# Reading a nanobody interface on a DUF433 protein

The target is a bacterial DUF433 domain-containing protein. Its site joins a polar stretch of strands and loops to a largely hydrophobic patch between helices.

Target sequence: MSALVTVHIHLDNAGVAWIDDSNIKVIEVVLDKLAHGWNPEEIHAQHPQLSLAQIHAALSYYYDHQLDIDRAIEQELREVERMKPAVTQSALRKRLRATGQLP

Starting nanobody (VHH) sequence: QVQLVESGGGLVQAGGSLRLSCTASGYPVDSLEMAWYRQAPGKERELVAAIKTNDRLDYADSVKGRFTISRDNTKNTVSLQMDSLKPEDTAVYYCNALKHGRFGLKDEEFWGQGTQVTVSS

Folding the sequences together gives this model.
Amino acid sequence: MSALVTVHIHLDNAGVAWIDDSNIKVIEVVLDKLAHGWNPEEIHAQHPQLSLAQIHAALSYYYDHQLDIDRAIEQELREVERMKPAVTQSALRKRLRATGQLP
Amino acid sequence: QVQLVESGGGLVQAGGSLRLSCTASGYPVDSLEMAWYRQAPGKERELVAAIKTNDRLDYADSVKGRFTISRDNTKNTVSLQMDSLKPEDTAVYYCNALKHGRFGLKDEEFWGQGTQVTVSS
């Protein structure tokens, strides 16, 4: 039986997931994917300081926690809409609805 | 609610040292991204030093090697040790905290009132 090794992803004291020693949170990569529909190579082009392995690790973390992360994203979008209905938020909302992340 | 109180500012001669302290209340300091910013008259507020919730440290190029940020979790404080001070370090120094939301989705930002640092030549 082989041991599974989870690399590149670290939780901080607040429970936030970070990619190695970078200043990049996992959620930033997730939002790039969800908001823009970017694949890992497109995300890499936007974050050339991250390797493809790091990007895939971030996405793997997302899928392992997808239900909770999606709910948290939905809650934040509802809160922003309540305070400030912006055009930029509308574009993100449309994209998330298309992927089933919002009703 | 997070409240931040700075102390330790004052007047010092060039080449001297000061230690700023920021006491946080309402939330553990090791679960906040803590930073020091400064603003000189007529200038934009600029980042001086930060300690992240993953313990990474960031410094402005102009202060690297002279300033040290540190955290004391038992006192719930963040300090900025400022050595080899120069007249261009003269500014109001502000303590800043970012509280990360769930999964880091929404950050809530808090500021102290500021403390004056004046470096005479």
């Amino acid at each position: 039986m082989s041991a599974l090794v989870t690399v590149h992803i670290h939780l901080d004291n607040a429970g936030v997931a970070w990619i190695d020693d970078s200043n990049i949170k996992v959620i930033e990569v997730v939002l790039d994917k969800l908001a823009h529909g970017w694949n890992p190579e497109e995300i890499h082009a936007q974050h050339p300081q991250l390797s493809l392995a790091q990007i895939h690790a971030a996405l793997s973390y997302y899928y392992d926690h997808q239900l909770d992360i999606d709910r948290a994203i939905e809650q934040e979008l509802r809160e922003v809409e309540r305070m400030k209905p912006a055009v930029t938020q509308s574009a993100l909302r449309k994209r998330l609805r298309a992927t089933g992340q919002l009703p | 609610q997070v409240q931040l109180v700075e102390s330790g500012g004052g007047l010092v001669q060039a080449g001297g040292s000061l230690r700023l302290s920021c006491t946080a209340s309402g939330y553990p300091v090791d679960s906040l991204e803590m930073a020091w910013y400064r603003q000189a008259p007529g200038k934009e507020r600029e980042l001086v030093a930060a300690i992240k919730t993953n313990d990474r440290l960031d410094y402005a190029d102009s202060v690297k090697g002279r300033f040290t940020i540190s955290r004391d979790n038992t006192k719930n404080t963040v300090s900025l040790q400022m050595d080899s001070l120069k007249p261009e370090d003269t500014a109001v120094y502000y303590c800043n905290a970012l509280k990360h939301g769930r999964f880091g989705l929404k950050d809530e930002e808090f500021w102290g009132q500021g403390t004056q640092v004046t470096v005479s030549s």

Every structure and outcome here is a computational prediction, and none comes from an assay. Residues are numbered sequentially along each chain, not by an antibody scheme.

The binder's CDR1 and CDR2 loops face target Asp12, Asn13, Ala14, Trp18 and Asp21. Its CDR3 crosses target Val16 and Lys25 to reach the helices around Ile27, Leu31, Ile69, Ala72 and Ile73. Each variant is made from the best design so far, the incumbent, and compared with it.

## CDR3 and its neighbouring loops

Is binding lost with Gly104→Asp? Yes, predicted binding declines sharply. In CDR3, Gly104 only grazes target Val16, Lys25 and Ile27, and with aspartate there the binder has no reliable placement. A carboxylate near a lysine may look attractive, but this spot may lack room for it, or the loop may need glycine's backbone freedom.

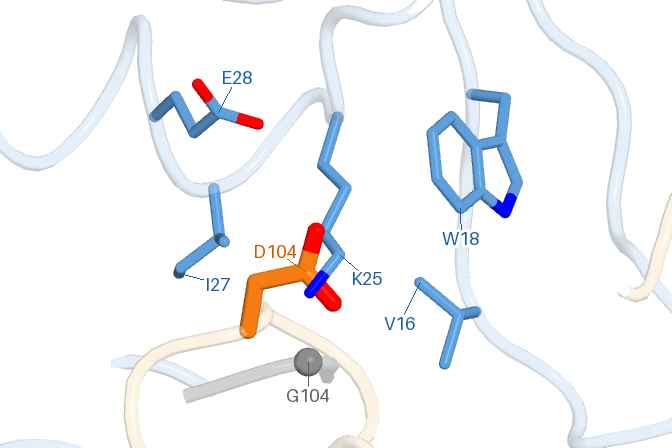
Gly104→Asp is laid onto the earlier design's pose near target Val16, Lys25 and Ile27, with the old side chain gray, the new one orange and target residues blue. These views use one predicted model apiece and draw its polar contacts as dashes; some don't hold up in repeat predictions, and the text doesn't count them.

Does His100→Gln reduce the binder's affinity for the target? No, predicted affinity seems steady. Like histidine, glutamine at this CDR3 position rests against target Val16 and hydrogen-bonds to Lys25, so its amide appears able to do the ring's job. Elsewhere, binder Ser31 loses its contact with target Ala14. The starting design remains the incumbent.

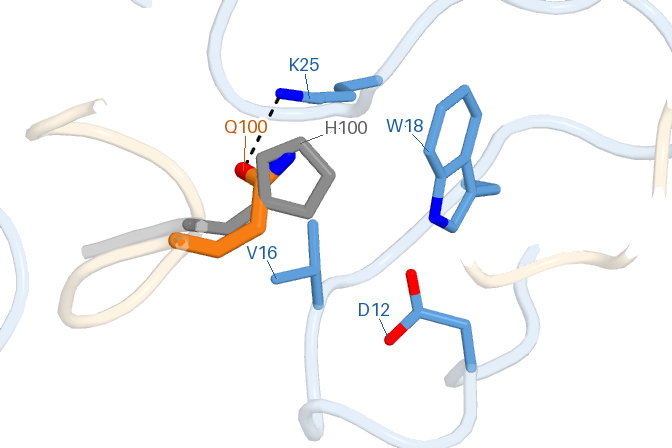
His100→Gln is shown with target Asp12, Val16, Trp18 and Lys25.

Is binding preserved, improved or reduced following Asn54→Leu/Asp58→Thr/His100→Tyr/Gly104→Val? Reduced, according to the prediction. In the incumbent's CDR2, Asn54 lies against target Trp18, while Asp58 has no steady partner. The two CDR3 mutations add bulk beside target Val16 and Lys25. Crowding there is plausible, but the variant's position on the target is uncertain, and no single mutation can be blamed.

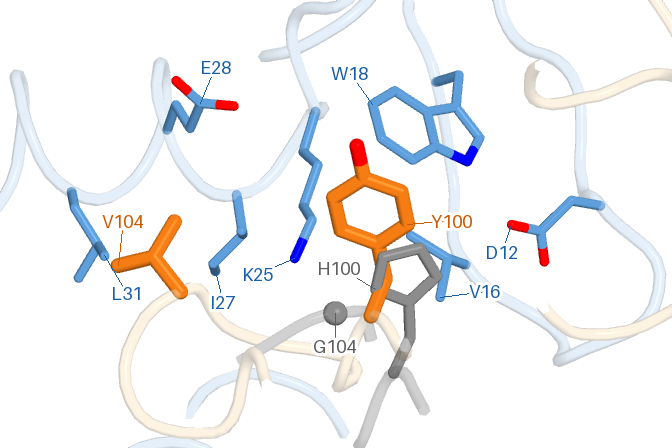
His100→Tyr/Gly104→Val is shown near target Val16, Lys25 and Ile27.

Is the Leu105→Val variant better, worse or the same as the incumbent? Far worse in modelled binding. From CDR3, Leu105 reaches target Ile27, Leu31, Ala72 and Ile73, and the valine variant yields no dependable complex. Valine is also hydrophobic, but it is shorter and branches next to the backbone, so it probably cannot fill the same space between the helices.

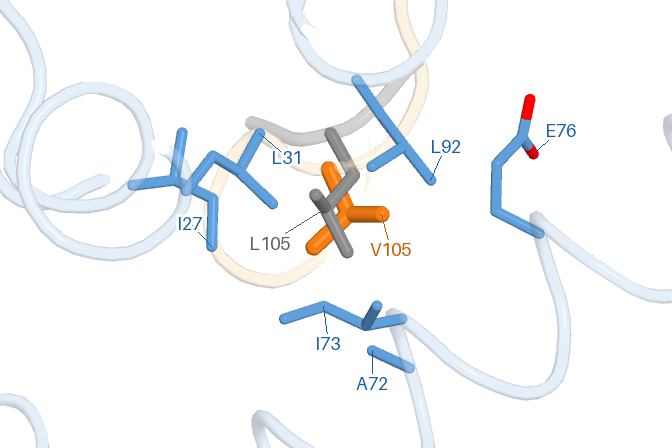
Leu105→Val is shown among target Ile27, Leu31, Ala72 and Ile73.

What is Phe103→Tyr likely to do to binding? Likely nothing, as the prediction is about level. Either ring at this CDR3 position lies against target Asp68, Ile69 and Ala72. The aromatic surface is retained and the added hydroxyl seems tolerated, but the incumbent stays.

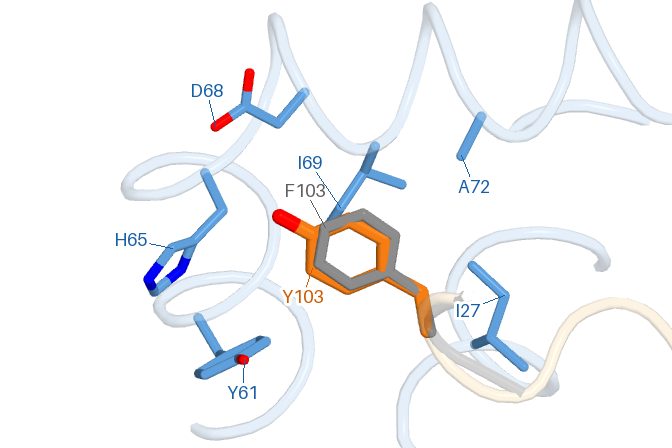
Phe103→Tyr is shown with target Tyr61, Asp68, Ile69 and Ala72.

Is binding lost with Asp30→Ser/Arg102→Ile/Phe103→Ile/Leu105→Tyr? Yes, computed binding falls steeply. In the incumbent, CDR1's Asp30 hydrogen-bonds through its backbone to target Asn13, and CDR3's Arg102 brushes target Asp68. Binder Phe103 and Leu105 cover the helical patch. No trustworthy contacts emerge for the variant. Exchanging aromatic and aliphatic shapes may spoil the fit to that patch, although the other mutations could contribute.

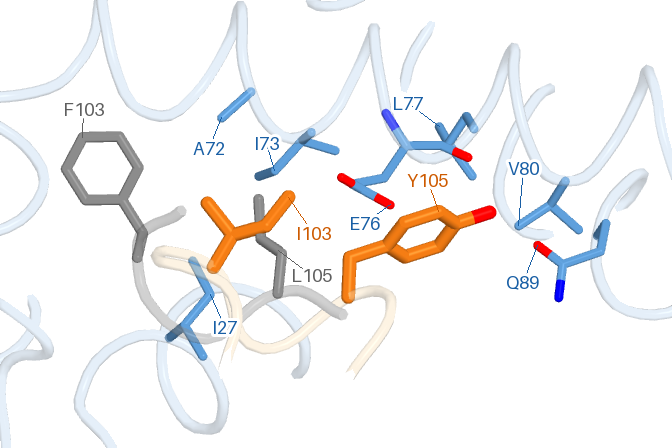
Phe103→Ile/Leu105→Tyr is laid onto the earlier pose near target Ile27, Ala72, Ile73 and Glu76.

Does Arg102→Trp reduce the binder's affinity? Yes, predicted affinity seems to decrease. Binder Arg102 makes only glancing contact with target Asp68, and the tryptophan variant cannot be placed with confidence, so the contacts explain little. One possibility is that a positive charge suits this acidic neighbourhood even without a steady salt bridge.

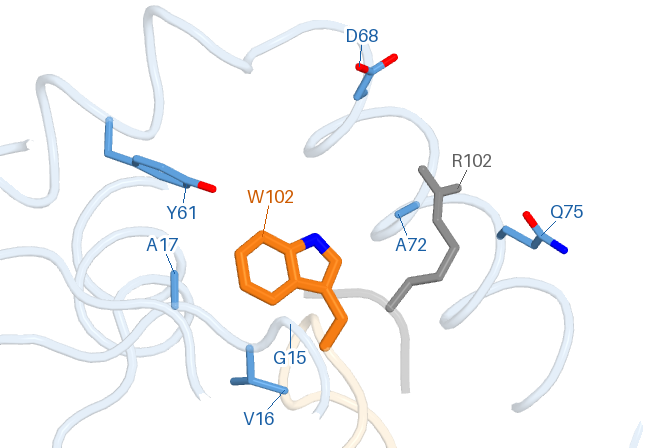
Arg102→Trp is shown with target Val16, Tyr61, Asp68 and Ala72.

Is binding preserved, improved or reduced following Asp30→Glu/Lys52→Thr/His100→Asp/Arg102→Lys? Greatly reduced in the prediction, with no convincing bound arrangement. Binder positions 30 and 102, previously beside target Asn13 and Asp68, keep their charges. CDR2 loses Lys52, which skims target Asn23, and aspartate replaces the histidine that meets target Val16 and Lys25. Repulsion from nearby target Asp12 is conceivable, but this variant does not isolate it.

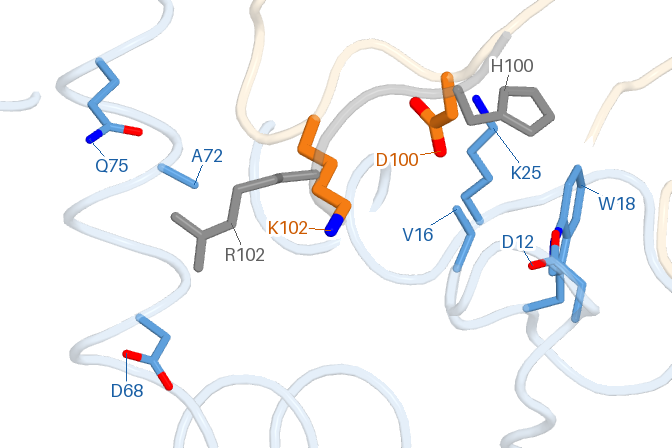
His100→Asp/Arg102→Lys is laid onto the earlier pose with target Asp12, Val16, Lys25 and Asp68.

Is the Arg102→Gly variant better, worse or the same as the incumbent? Worse in predicted binding. The side chain that approached target Asp68 is gone, and the resulting complex is uncertain. Both a large replacement and a tiny one now fare worse, which suggests that arginine supplies something other than size, perhaps charge or support for the loop's shape.

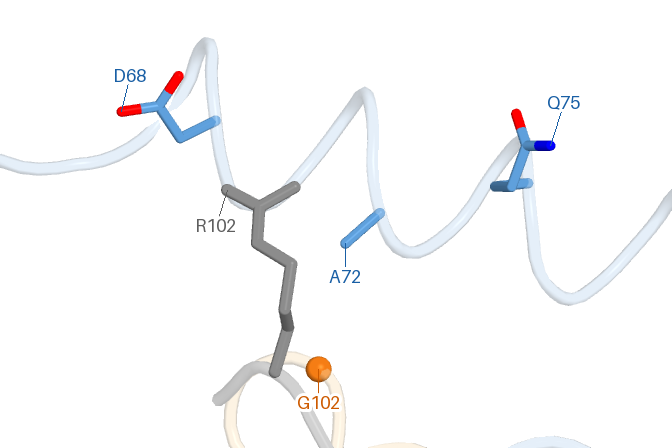
Arg102→Gly is shown beside target Asp68, Ala72 and Gln75.

What is Leu105→Phe likely to do to binding? Likely diminish it, though the predicted loss is smaller than with valine. Leucine's fit among target Ile27, Leu31, Ala72 and Ile73 gives way to an unsettled placement. Taken together, the two substitutions suggest that this patch selects for shape as well as hydrophobicity, with valine too short and phenylalanine too broad or rigid.

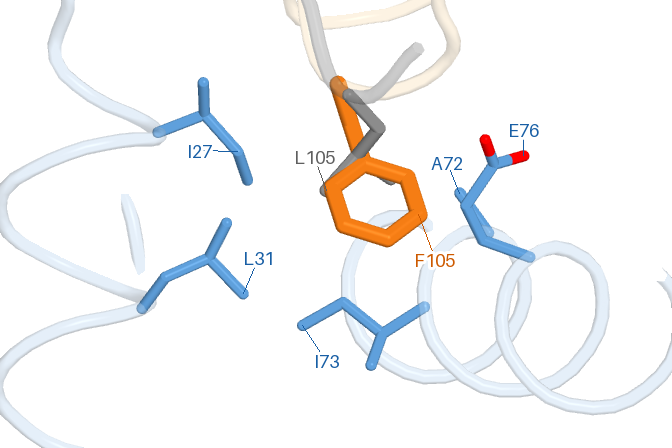
Leu105→Phe is shown among target Ile27, Leu31, Ala72 and Ile73.

## The target's strands and loops, and the adjoining helices

Is binding lost with Ser31→Ala/Asn54→Arg/His100→Gln/Phe103→Tyr? No, predicted binding is gained. In CDR1, Ala31 touches target Asn13 as well as the Ala14 that serine met. Binder Arg54 keeps asparagine's contact with target Trp18 and adds hydrogen bonds to the backbone of Asp20 and Ser22, a task suited to a long side chain tipped with donors. Binder Gln100 retains target Val16 and Lys25 and adds a hydrogen bond to Asp12, while binder Tyr103 extends its packing to target Tyr61.

Each CDR3 mutation was neutral alone, so the gain may come from the other pair or from the combination. All four are carried forward in the new incumbent.

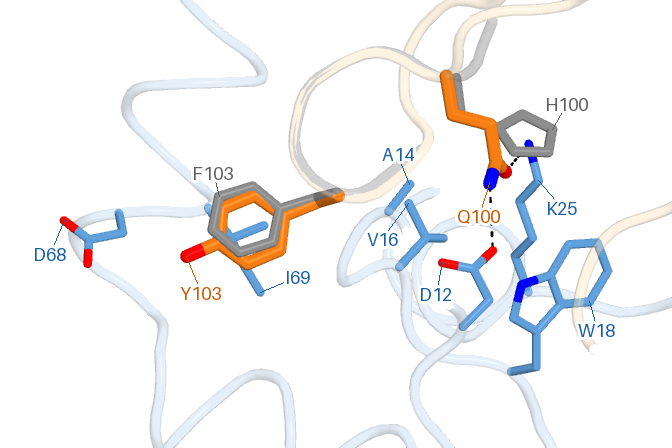
His100→Gln/Phe103→Tyr is shown with target Asp12, Val16, Lys25, Asp68 and Ile69.

Does Lys52→Asn reduce the binder's affinity? No, computed affinity seems to increase. Neither residue has a steady target contact in this background, but their CDR2 neighbours change. Binder Thr53 gains hydrogen bonds from its backbone to target Asn13, including a backbone-to-backbone one. Binder Arg54 trades its bond to the backbone of target Asp20 for one to Asn23. The effect is probably indirect, through how the loop settles, and Asn52 joins the incumbent.

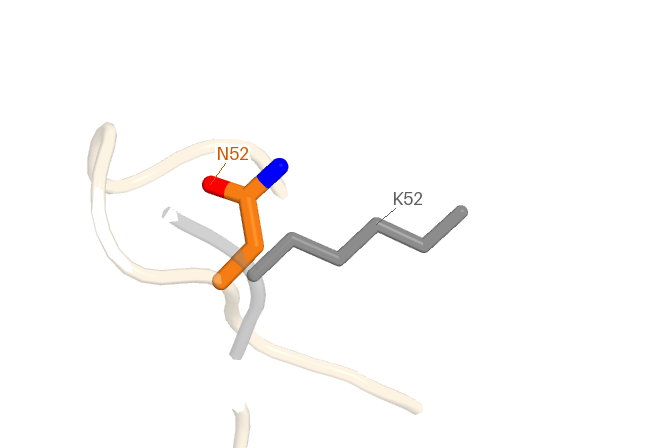
Lys52→Asn is shown with no target residue close enough to be drawn.

Is binding preserved, improved or reduced following Asp30→Leu? Sharply reduced, as modelled. Binder Asp30 rests against target Asn13 and hydrogen-bonds to it through the backbone. Leucine has the same backbone atoms, yet the variant finds no reliable position. That bond alone does not explain the loss, so the polar side chain may help shape CDR1 or suit this polar surface.

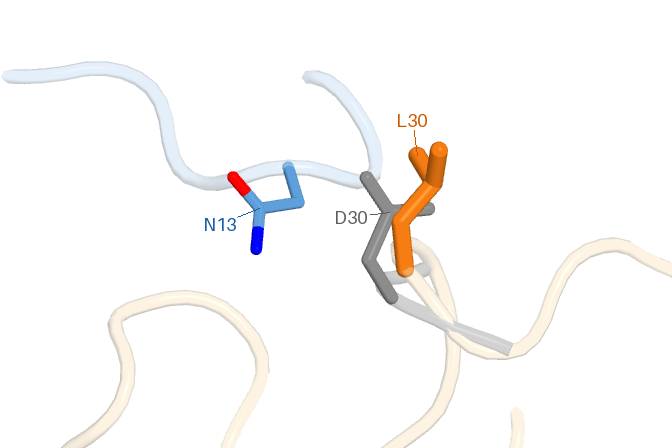
Asp30→Leu is laid onto the earlier pose beside target Asn13.

Is the Asp55→Leu variant better, worse or the same as the incumbent? Far worse in predicted binding. In the incumbent's CDR2, Asp55 hydrogen-bonds to target Asn13. Leucine's side chain cannot do so, and no credible complex emerges. For the second time, a hydrophobic replacement for aspartate beside this target asparagine fares badly, which suggests that it wants polar partners.

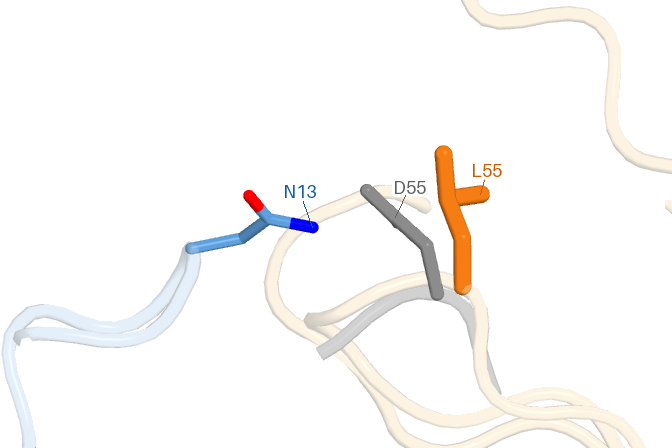
Asp55→Leu is laid onto the earlier pose next to target Asn13.

What is Thr53→Trp/Arg54→His/Arg102→His/Leu105→Lys likely to do to binding? Likely diminish it greatly, going by a prediction that leaves the binder's placement unresolved. Binder Thr53 bonds to target Asp12 and Asn13, where tryptophan may be too bulky. Histidine probably lacks Arg54's reach to target Ser22 and Asn23, and Arg102's dependable charge near target Asp68. Binder Lys105 brings a charge to where leucine meets target Ile27, Ala72 and Ile73. Any of these could matter, and none is kept.

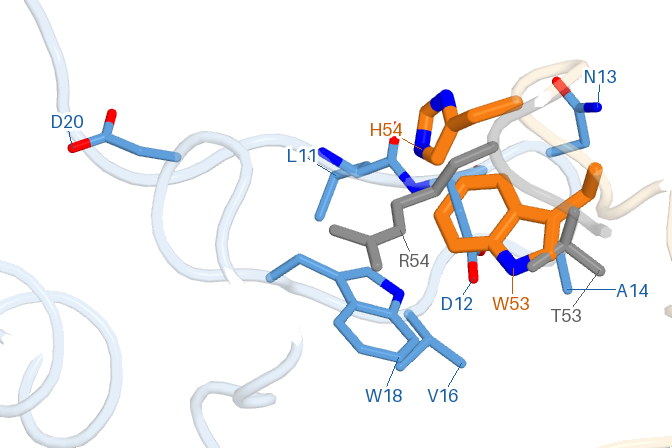
Thr53→Trp/Arg54→His is laid onto the earlier pose with target Asp12, Asn13, Trp18 and Asp20.

## The rim of the helical patch

Is binding lost with Lys106→Ser? No, predicted binding improves. In CDR3, Lys106 lies against target Glu76 and forms a salt bridge with Glu79, whereas serine only brushes target Glu76, Gln89 and Ser90. Meanwhile, binder Arg102 gains packing against target Ala72, and binder Tyr103 regains it against target Tyr61. An exposed salt bridge often contributes little because water competes for both charges, and the smaller residue may let CDR3 seat better. Ser106 is carried forward.

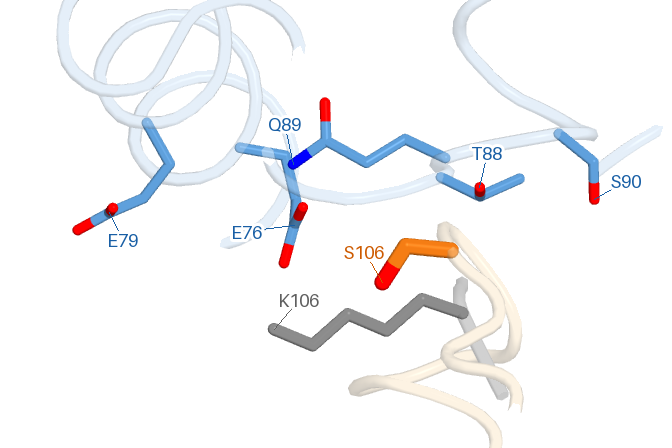
Lys106→Ser is shown with target Glu76, Glu79, Gln89 and Ser90.

## The whole interface

The best design overall carries Ser31→Ala/Lys52→Asn/Asn54→Arg/His100→Gln/Phe103→Tyr/Lys106→Ser. It is predicted to bind far better than the starting nanobody, with a confidently modelled interface.

Final sequence: QVQLVESGGGLVQAGGSLRLSCTASGYPVDALEMAWYRQAPGKERELVAAINTRDRLDYADSVKGRFTISRDNTKNTVSLQMDSLKPEDTAVYYCNALKQGRYGLSDEEFWGQGTQVTVSS

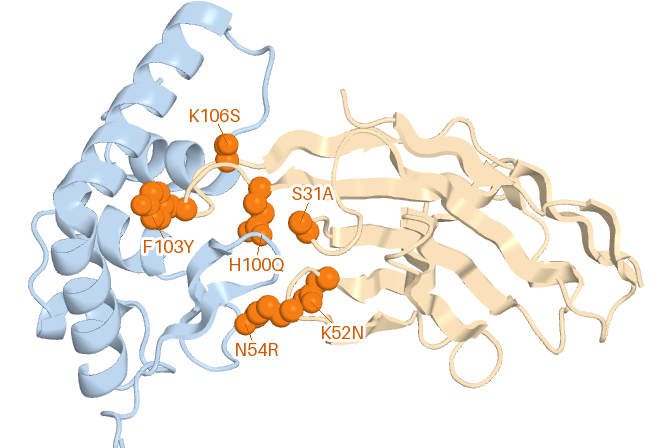
The final complex is shown with the target pale blue, the binder pale orange and side chains that differ from the start as orange spheres.

What, then, does this target want? At its helices, the predictions favor leucine at binder position 105, filling the hydrophobic patch and, in the final design, pairing its backbone with target Leu92. They favor phenylalanine or tyrosine at 103, arginine at 102 and serine over lysine at 106. Glycine is favored at 104, where its backbone ends up bonded to target Lys25.

Along the target's strands and loops, the predictions favor polar partners. Binder Asp30, Thr53 and Asp55 surround target Asn13, and glutamine or histidine at binder position 100 meets target Val16 and Lys25. Binder Arg54, never tested alone, reaches from target Trp18 to Ser22 and Asn23, and binder Asn52 appears to help indirectly.

The predictions argue against valine or phenylalanine at binder position 105, aspartate at 104, tryptophan or glycine at 102, and leucine in place of either aspartate beside target Asn13.